Side-chain swaps in a nanobody against a Lysobacter histidine kinase

Target, a Lysobacter histidine kinase (possibly just one domain of it): MSVPLDDATERQWRHGLRNELNVITMAVSTALAMLDHGAEPERIREHLKRAEAGCKRCRTMVMDPRDAAEHP

Starting binder, a 125-residue nanobody: QVQLQESGGGLVQAGGSLRLSCAASGRISSLKNAGWYRQAPGKEREFVATIDSGGKAYNADSVKGRFTISRDNAKNTVYLQMNSLKPEDTAVYYCAYLIRVPLGGGRPSQERFYWGQGTQVTVSS

Structure prediction before any mutation:
């Protein structure tokens, strides 16, 4: 059983996770707007890859909260 | 170490115009993408416009033809020109940047997203 994060570490972890969720949302919003404007598929792919990378970082942060809080 | 500052908001009559600015300062290796989002009371933050590193702009359908995003790379600043404003455009407007920032201690630079604190735009009928 892991030791709970202290308050300051937990706030840093939540802050980091919230920021990554914002990155994902913005990347998806941008990709959708590009799709609606008929942008080149490779440009849309760039933003979708950014969203995918954000999701992977979120998963890592959930799996190891202490390390994520200490290495934002 | 990176700060975004929005300005240019305020109260305007329907049909009027406003120009928002968002200046980025601090340790920045490069600005990648930037955008504007807005949040009306009781609603989720919604996309308004984005501009990529090459200067190509994309707008949400709700503001197409009325709002224009632009950027000045030398000043690390993006702008949102808002024309033909409607009461439904009333919201807090947030700029957002994707920025490559240097990290100390021999670590490679990273892309990070930053939000501004928001600027209020109120359009009266």
């Amino acid at each position: 059983m892991s030791v709970p994060l202290d308050d300051a570490t937990e706030r840093q972890w939540r802050h980091g996770l919230r920021n990554e969720l914002n990155v994902i949302t913005m990347a998806v919003s941008t990709a959708l707007a590009m799709l609606d404007h008929g942008a080149e598929p490779e440009r849309i792919r760039e933003h979708l890859k950014r969203a995918e990378a954000g999701c992977k970082r979120c998963r890592t942060m959930v799996m190891d909260p202490r390390d994520a809080a200490e290495h934002p | 170490q990176v700060q975004l500052q929005e300005s240019g908001g305020g109260l305007v009559q329907a049909g009027g115009s406003l120009r928002l600015s968002c200046a980025a300062s601090g340790r920045i290796s490069s600005l990648k993408n930037a955008g504007w989002y807005r949040q009306a009371p009781g609603k989720e933050r919604e996309f308004v416009a984005t501009i990529d590193s090459g200067g190509k702009a994309y707008n949400a359908d709700s503001v197409k033809g009325r709002f224009t995003i632009s950027r000045d790379n030398a000043k690390n600043t993006v702008y949102l020109q808002m024309n033909s404003l409607k009461p439904e455009d009333t919201a807090v407007y947030y700029c957002a940047y994707l920025i490559r920032v240097p990290l100390g201690g021999g670590r490679p630079s990273q892309e990070r997203f930053y939000w501004g604190q928001g600027t209020q735009v109120t359009v009266s009928s």

The site was a mostly helical surface of the target. It combined an uncharged patch (Val23, Met26, Ser29, Thr30, Ala33 and Met34) with the positive side chains of Arg43 and Arg50, and it also took in Pro72 at the end of the chain. Numbering is sequential along each chain and follows no antibody scheme.

Every structure and binding effect here was computed, not measured. Each variant was made from the best design so far, which I'll call the baseline, and compared with it.

Relative to the starting baseline, L98K was predicted to bind far worse. Leu98, in the binder's CDR3, had rested against the target's Arg50, and with lysine there no reliable pose emerged. A likely reason is that leucine can lie along the hydrocarbon part of an arginine, whereas lysine brings a repelling positive charge.

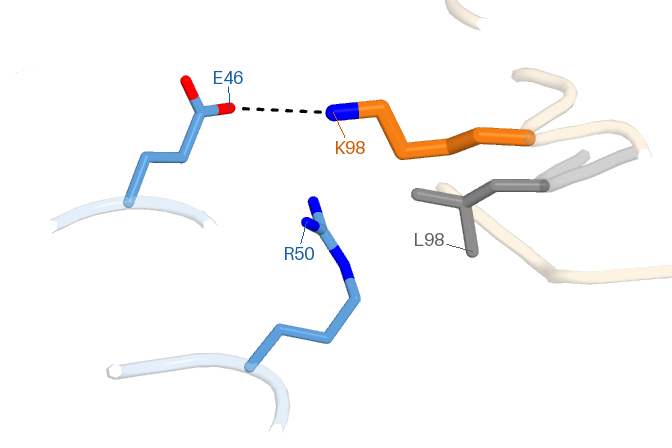
L98K, with the old side chain in gray, the new one in orange, and target residues Glu46 and Arg50 in blue. The close-ups each come from a single predicted structure, whose polar contacts are dashed; only those that persist from model to model count as bonds in the text.

The Y58W variant was expected to bind less tightly than the baseline. Tyr58 in CDR2 had nestled against the target's Ala33, Met34, His37 and Ala39. The variant could not be placed with confidence, so I can only infer that the larger ring fitted that surface poorly.

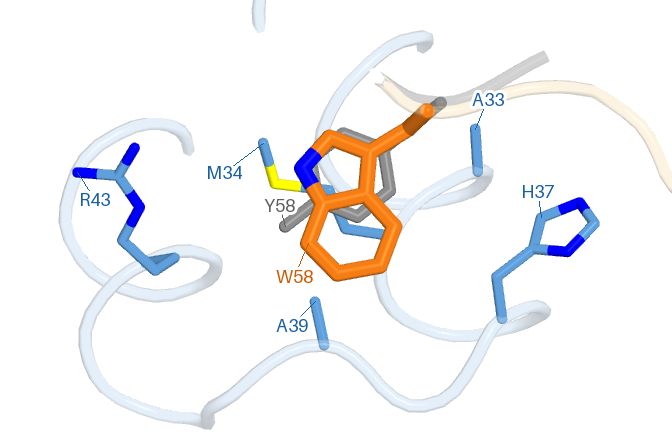
Y58W beside target residues Ala33, Met34, His37 and Ala39.

So here was the deal with R112P: predicted binding was far worse. Arg112 in CDR3 had hydrogen-bonded to the backbone of the target's Pro72, and the variant had no dependable pose. Proline cannot donate a hydrogen bond and also restricts the backbone, so either a lost bond or a reshaped loop could have been responsible.

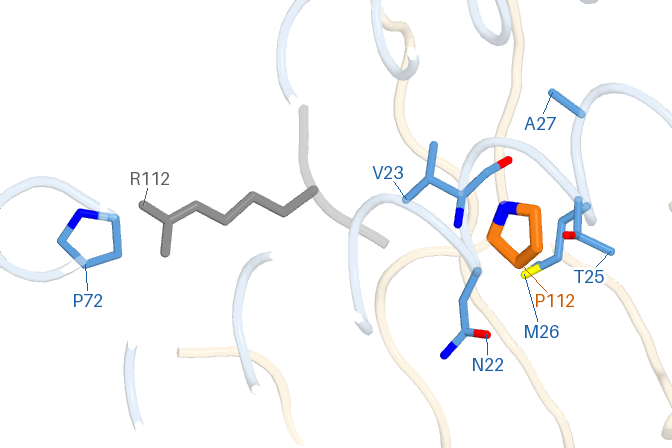
R112P laid onto the earlier design's pose, with target residues including Asn22, Met26 and Pro72.

Against the baseline, D52E plus F113R came out far worse in predicted binding. Asp52 in CDR2 had formed a salt bridge with the target's Arg43, while Phe113 in CDR3 had covered the target's Val23 and Met26. The new pose was uncertain. A longer acid may have misaligned the bridge, and arginine probably suited the greasy patch badly, but the two effects could not be separated.

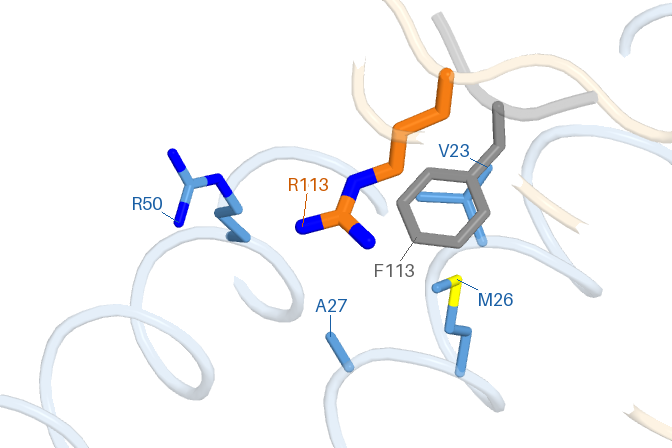
F113R near target residues Val23, Met26, Ala27 and Arg50.

The K32E variant was predicted to bind more tightly than the baseline. Lys32 in CDR1 had made no lasting contact, whereas glutamate formed a salt bridge with the target's Arg50. The binder's Asn33 also settled against target Met26, and its framework Tyr37 gained a hydrogen bond to target Ser29. Offering the arginine an opposite charge plausibly drove the gain, and K32E was carried forward.

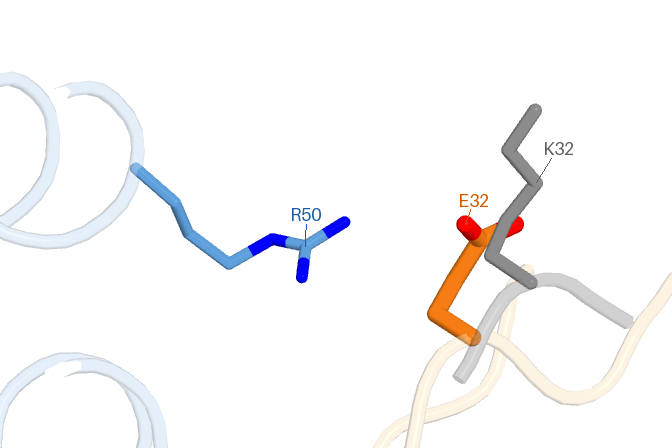
K32E and the target's Arg50.

With Q110G and F113L together, the story was much weaker predicted binding. In CDR3, Gln110 had only grazed the target's Pro72. Phe113, in this baseline, lay against the target's Asn22, Val23 and Met26 and made a backbone hydrogen bond to its Asn19. No convincing pose remained. Glycine may have loosened the loop and leucine may have covered less surface, though this pair alone could not apportion the blame.

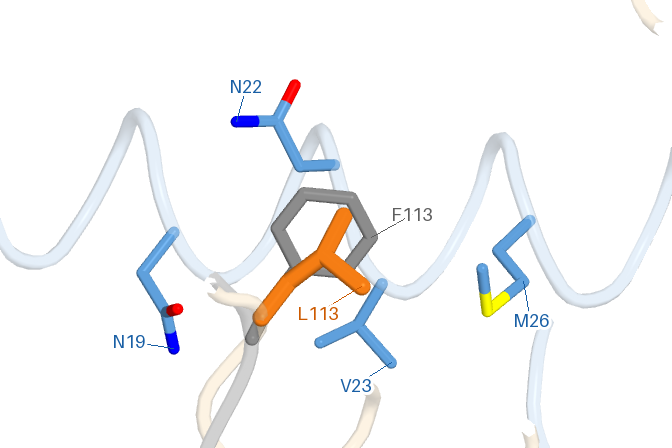
F113L among target residues Asn19, Asn22, Val23 and Met26.

Relative to the baseline, G54Y with Q110R was predicted to bind better. Gly54 in CDR2 had lacked a stable contact, but tyrosine lay against the target's Arg43, as aromatic rings often do with arginine. Arg110 turned a glancing touch on the target's Pro72 into a hydrogen bond to its backbone, and the binder's Ala96 picked up contact with target Met26. Either swap or both could have helped, and both joined K32E in the baseline.

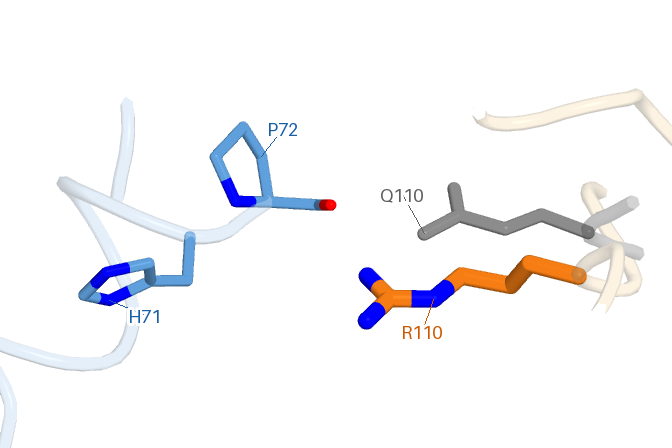
Q110R beside target residues His71 and Pro72.

The variant with F113L alone was expected to bind far less tightly than the baseline. Leucine kept the backbone bond to the target's Asn19 and still met Asn22 and Met26, but no longer reached Val23. Hydrogen bonds from binder Tyr37 to target Ser29 and from binder Thr50 to target Thr30 disappeared, and target Met26 traded the binder's Ala96 for Tyr37. This suggests that the broad phenyl ring helped seat the whole interface, and that being hydrophobic was not enough.

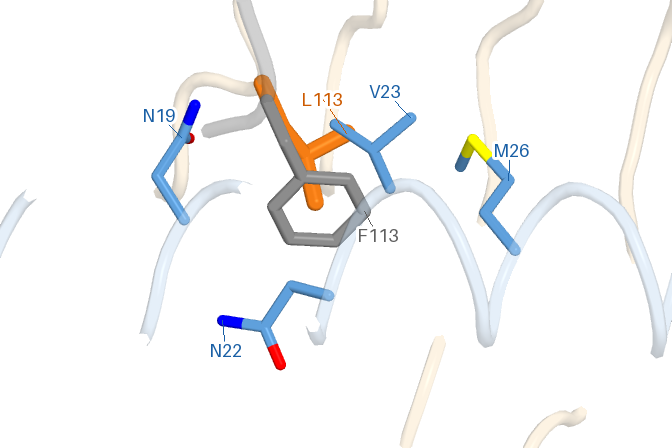
F113L with the target's Asn19, Asn22, Val23 and Met26.

Here was the deal with E32G: modelled binding dropped sharply. Glycine gave up the salt bridge to the target's Arg50. The binder's Asn33 left target Met26 and Thr30 for a hydrogen bond to His47, and binder Tyr37 lost its bond to target Ser29. Since glycine also lacks a positive charge, the earlier gain probably owed something to the acid itself, beyond removing lysine.

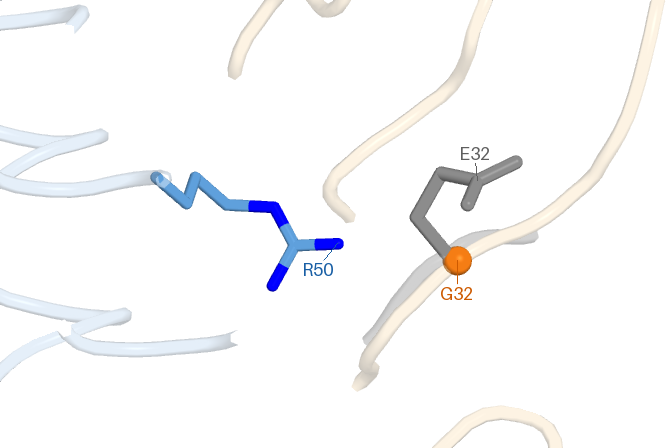
E32G and the target's Arg50.

Compared with the baseline, Y58L plus F113L was computed to bind far worse. This removed the binder's rings from both the target's Ala33/Met34 surface and its Val23/Met26 surface, and left no trustworthy pose. F113L had already been very costly alone, so the result said little about leucine at 58.

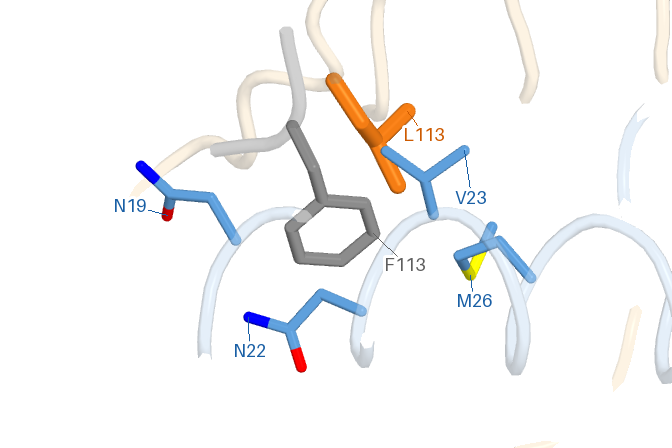
F113L shown against target residues Asn19, Asn22, Val23 and Met26.

The A34F variant was expected to hold the target less tightly than the baseline. Ala34 in CDR1 had only brushed the target's Met26, and phenylalanine did no more. Meanwhile binder Thr50 lost its hydrogen bond to target Thr30, and binder Ala96 came away from Met26. The ring seemed to disturb its neighbours without adding anything in return.

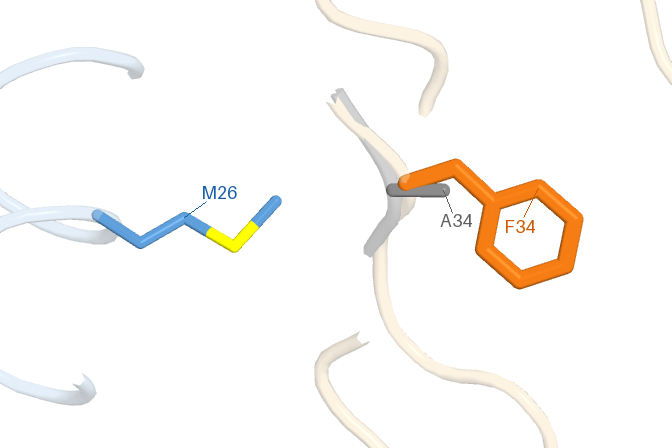
A34F near the target's Met26.

For Y58I, the upshot was far weaker predicted binding. Where tyrosine had spanned the target's Ala33, Met34, His37 and Ala39, isoleucine gave no pose worth interpreting. A short, branched side chain probably could not cover the same ground. Together with Y58W, this pointed to a preference for tyrosine's particular size and shape.

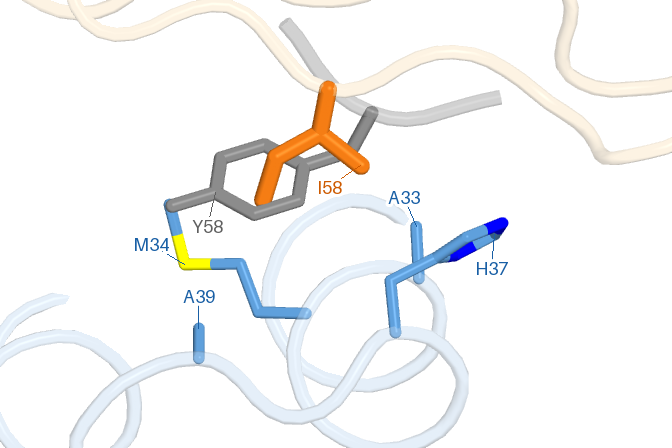
Y58I beside target residues Ala33, Met34, His37 and Ala39.

Relative to the baseline, A34W was predicted to bind better. Tryptophan also just skimmed the target's Met26, but its surroundings shifted. The binder's Glu32 now packed against target Arg50, its Asn33 hydrogen-bonded to that arginine, and its Leu98 reached Met26. The Thr50 bond and Ala96 contact were lost, as with phenylalanine, and so was binder Phe113's contact with target Val23. The benefit therefore looked indirect, although the contacts did not explain why only the larger ring produced it. A34W was carried forward.

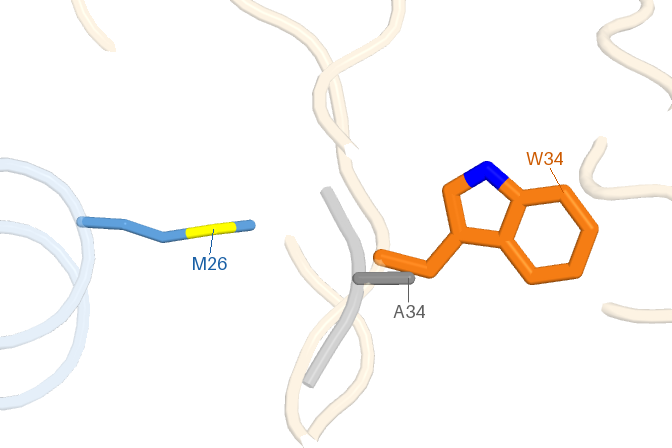
A34W near the target's Met26.

The T50D variant was expected to bind much less tightly than the baseline. Thr50 in CDR2 had sat against the target's Thr30, and aspartate kept that contact while adding a hydrogen bond. Binder Leu98 also reached target Val23. However, the binder's Asn33 and Tyr37 lost their bonds to target Thr30 and Ser29, respectively. Stripping water from a charged group is expensive, and that cost may have outweighed the new bond.

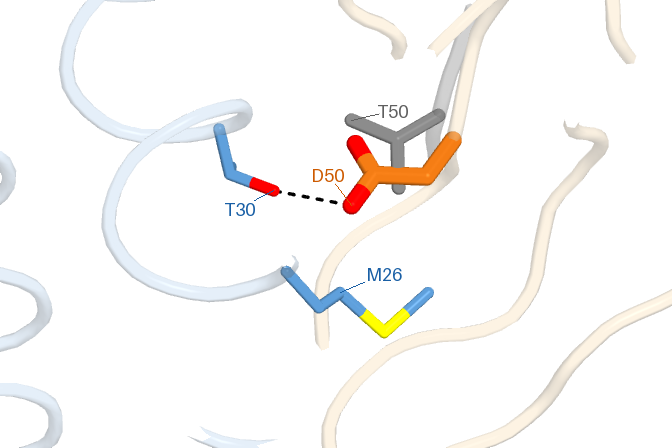
T50D with target residues Met26 and Thr30.

So here was how R110I went: predicted binding was far worse. In this baseline the binder's Arg110 made only light contact with the target's Glu20, His71 and Pro72. Isoleucine made no consistent contact, and binder Asn33 lost its bond to target Arg50. Attraction to Glu20 or a preference for a polar residue might have mattered, but the contacts did not account for so large a drop.

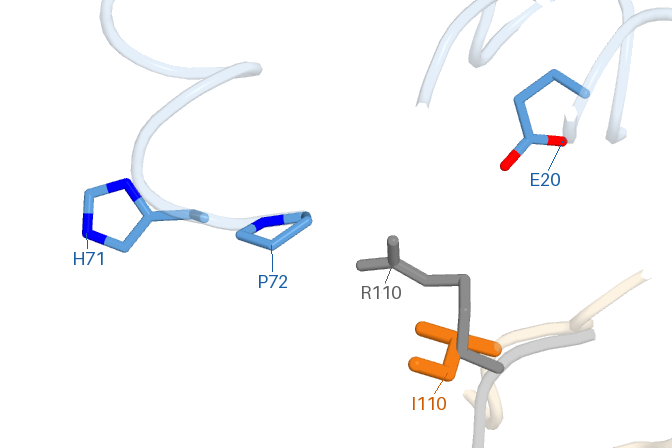
R110I near target residues Glu20, His71 and Pro72.

Against the baseline, Y54R was modelled as binding far worse. The new arginine still lay against the target's Arg43, which put like charges side by side. The binder's Glu32 lost its packing against target Arg50, and its Asn33 and Tyr37 lost hydrogen bonds to target Arg50 and Ser29. New contacts from binder Tyr37 and Leu98 to target Met26 and Val23 did not compensate. Repulsion was the likeliest cause.

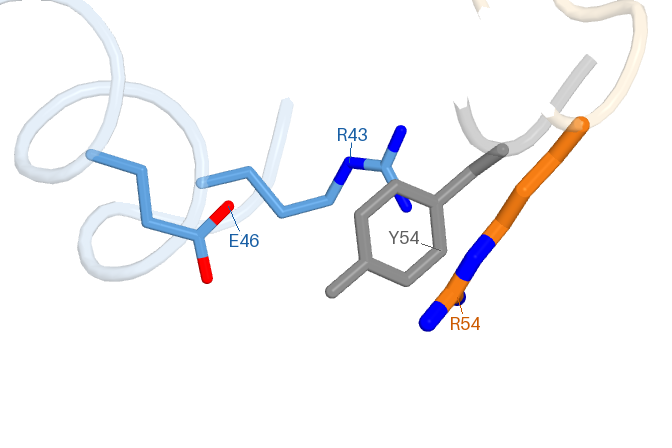
Y54R beside target residues Arg43 and Glu46.

The Y54W variant was predicted to bind far less tightly than the baseline. Tryptophan rested on the target's Arg43 as tyrosine had, and nothing else changed, so the contacts offered no explanation. Tyrosine's size or hydroxyl may have mattered, since an aromatic ring alone was evidently not sufficient.

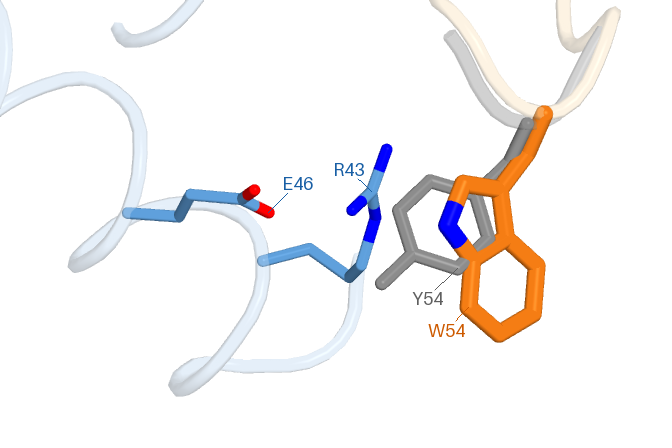
Y54W beside target residues Arg43 and Glu46.

With N33D, the story was a large loss of predicted binding. Asn33 in CDR1 had touched the target's Met26 and hydrogen-bonded to its Thr30 and Arg50. Aspartate exchanged all of that for a salt bridge to Arg50, while binder Glu32 lost its packing there and binder Tyr37 lost its bond to target Ser29. That arginine already had acidic partners, so another was probably worth less than a neutral amide linking several parts of the site.

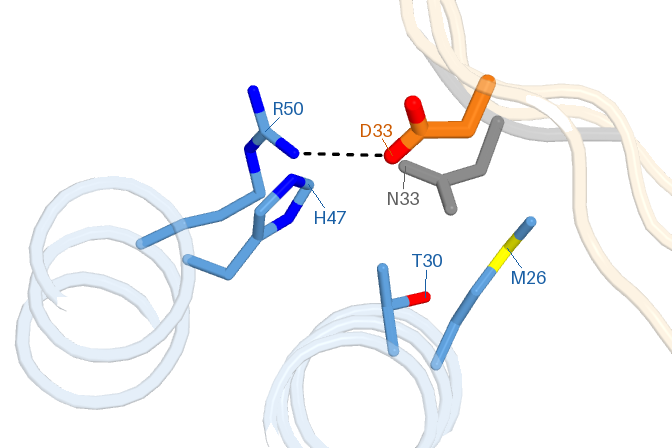
N33D among target residues Met26, Thr30, His47 and Arg50.

The best design overall carried K32E, A34W, G54Y and Q110R. It was predicted to bind far better than the start, with moderate confidence in the modelled interface.

Its sequence: QVQLQESGGGLVQAGGSLRLSCAASGRISSLENWGWYRQAPGKEREFVATIDSYGKAYNADSVKGRFTISRDNAKNTVYLQMNSLKPEDTAVYYCAYLIRVPLGGGRPSRERFYWGQGTQVTVSS

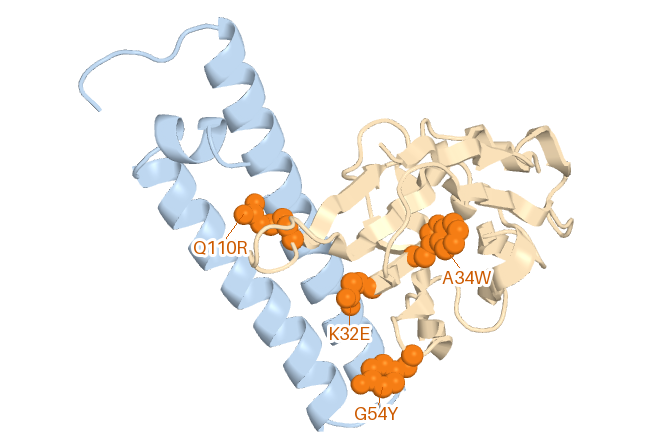
The whole final complex, with the target in pale blue, the binder in pale orange, and side chains that differ from the start as orange spheres.

As for what this target wants, the predictions favored well-matched partners for its arginines. Target Arg50 took salt bridges from the binder's Glu32 and Glu111, a hydrogen bond from neutral Asn33 and packing from Leu98, with Glu111 also bridging to target Arg57. Target Arg43 paired with an acid at binder position 52 and tyrosine at 54. Along the uncharged patch, the favored binder residues were phenylalanine at 113, tyrosine at 58 and threonine at 50, supported by framework Tyr37, Phe47 and Trp115. Tryptophan at 34 and arginine at 110 were also preferred despite little direct contact.

The predictions argued against positive charges at binder positions 54 and 98, acids at 33 and 50, proline at 112, and aliphatic replacements for the rings at 58 and 113. They also argued against treating aromatics as interchangeable: tryptophan was favored over phenylalanine at 34, but tyrosine was favored over tryptophan at both 54 and 58.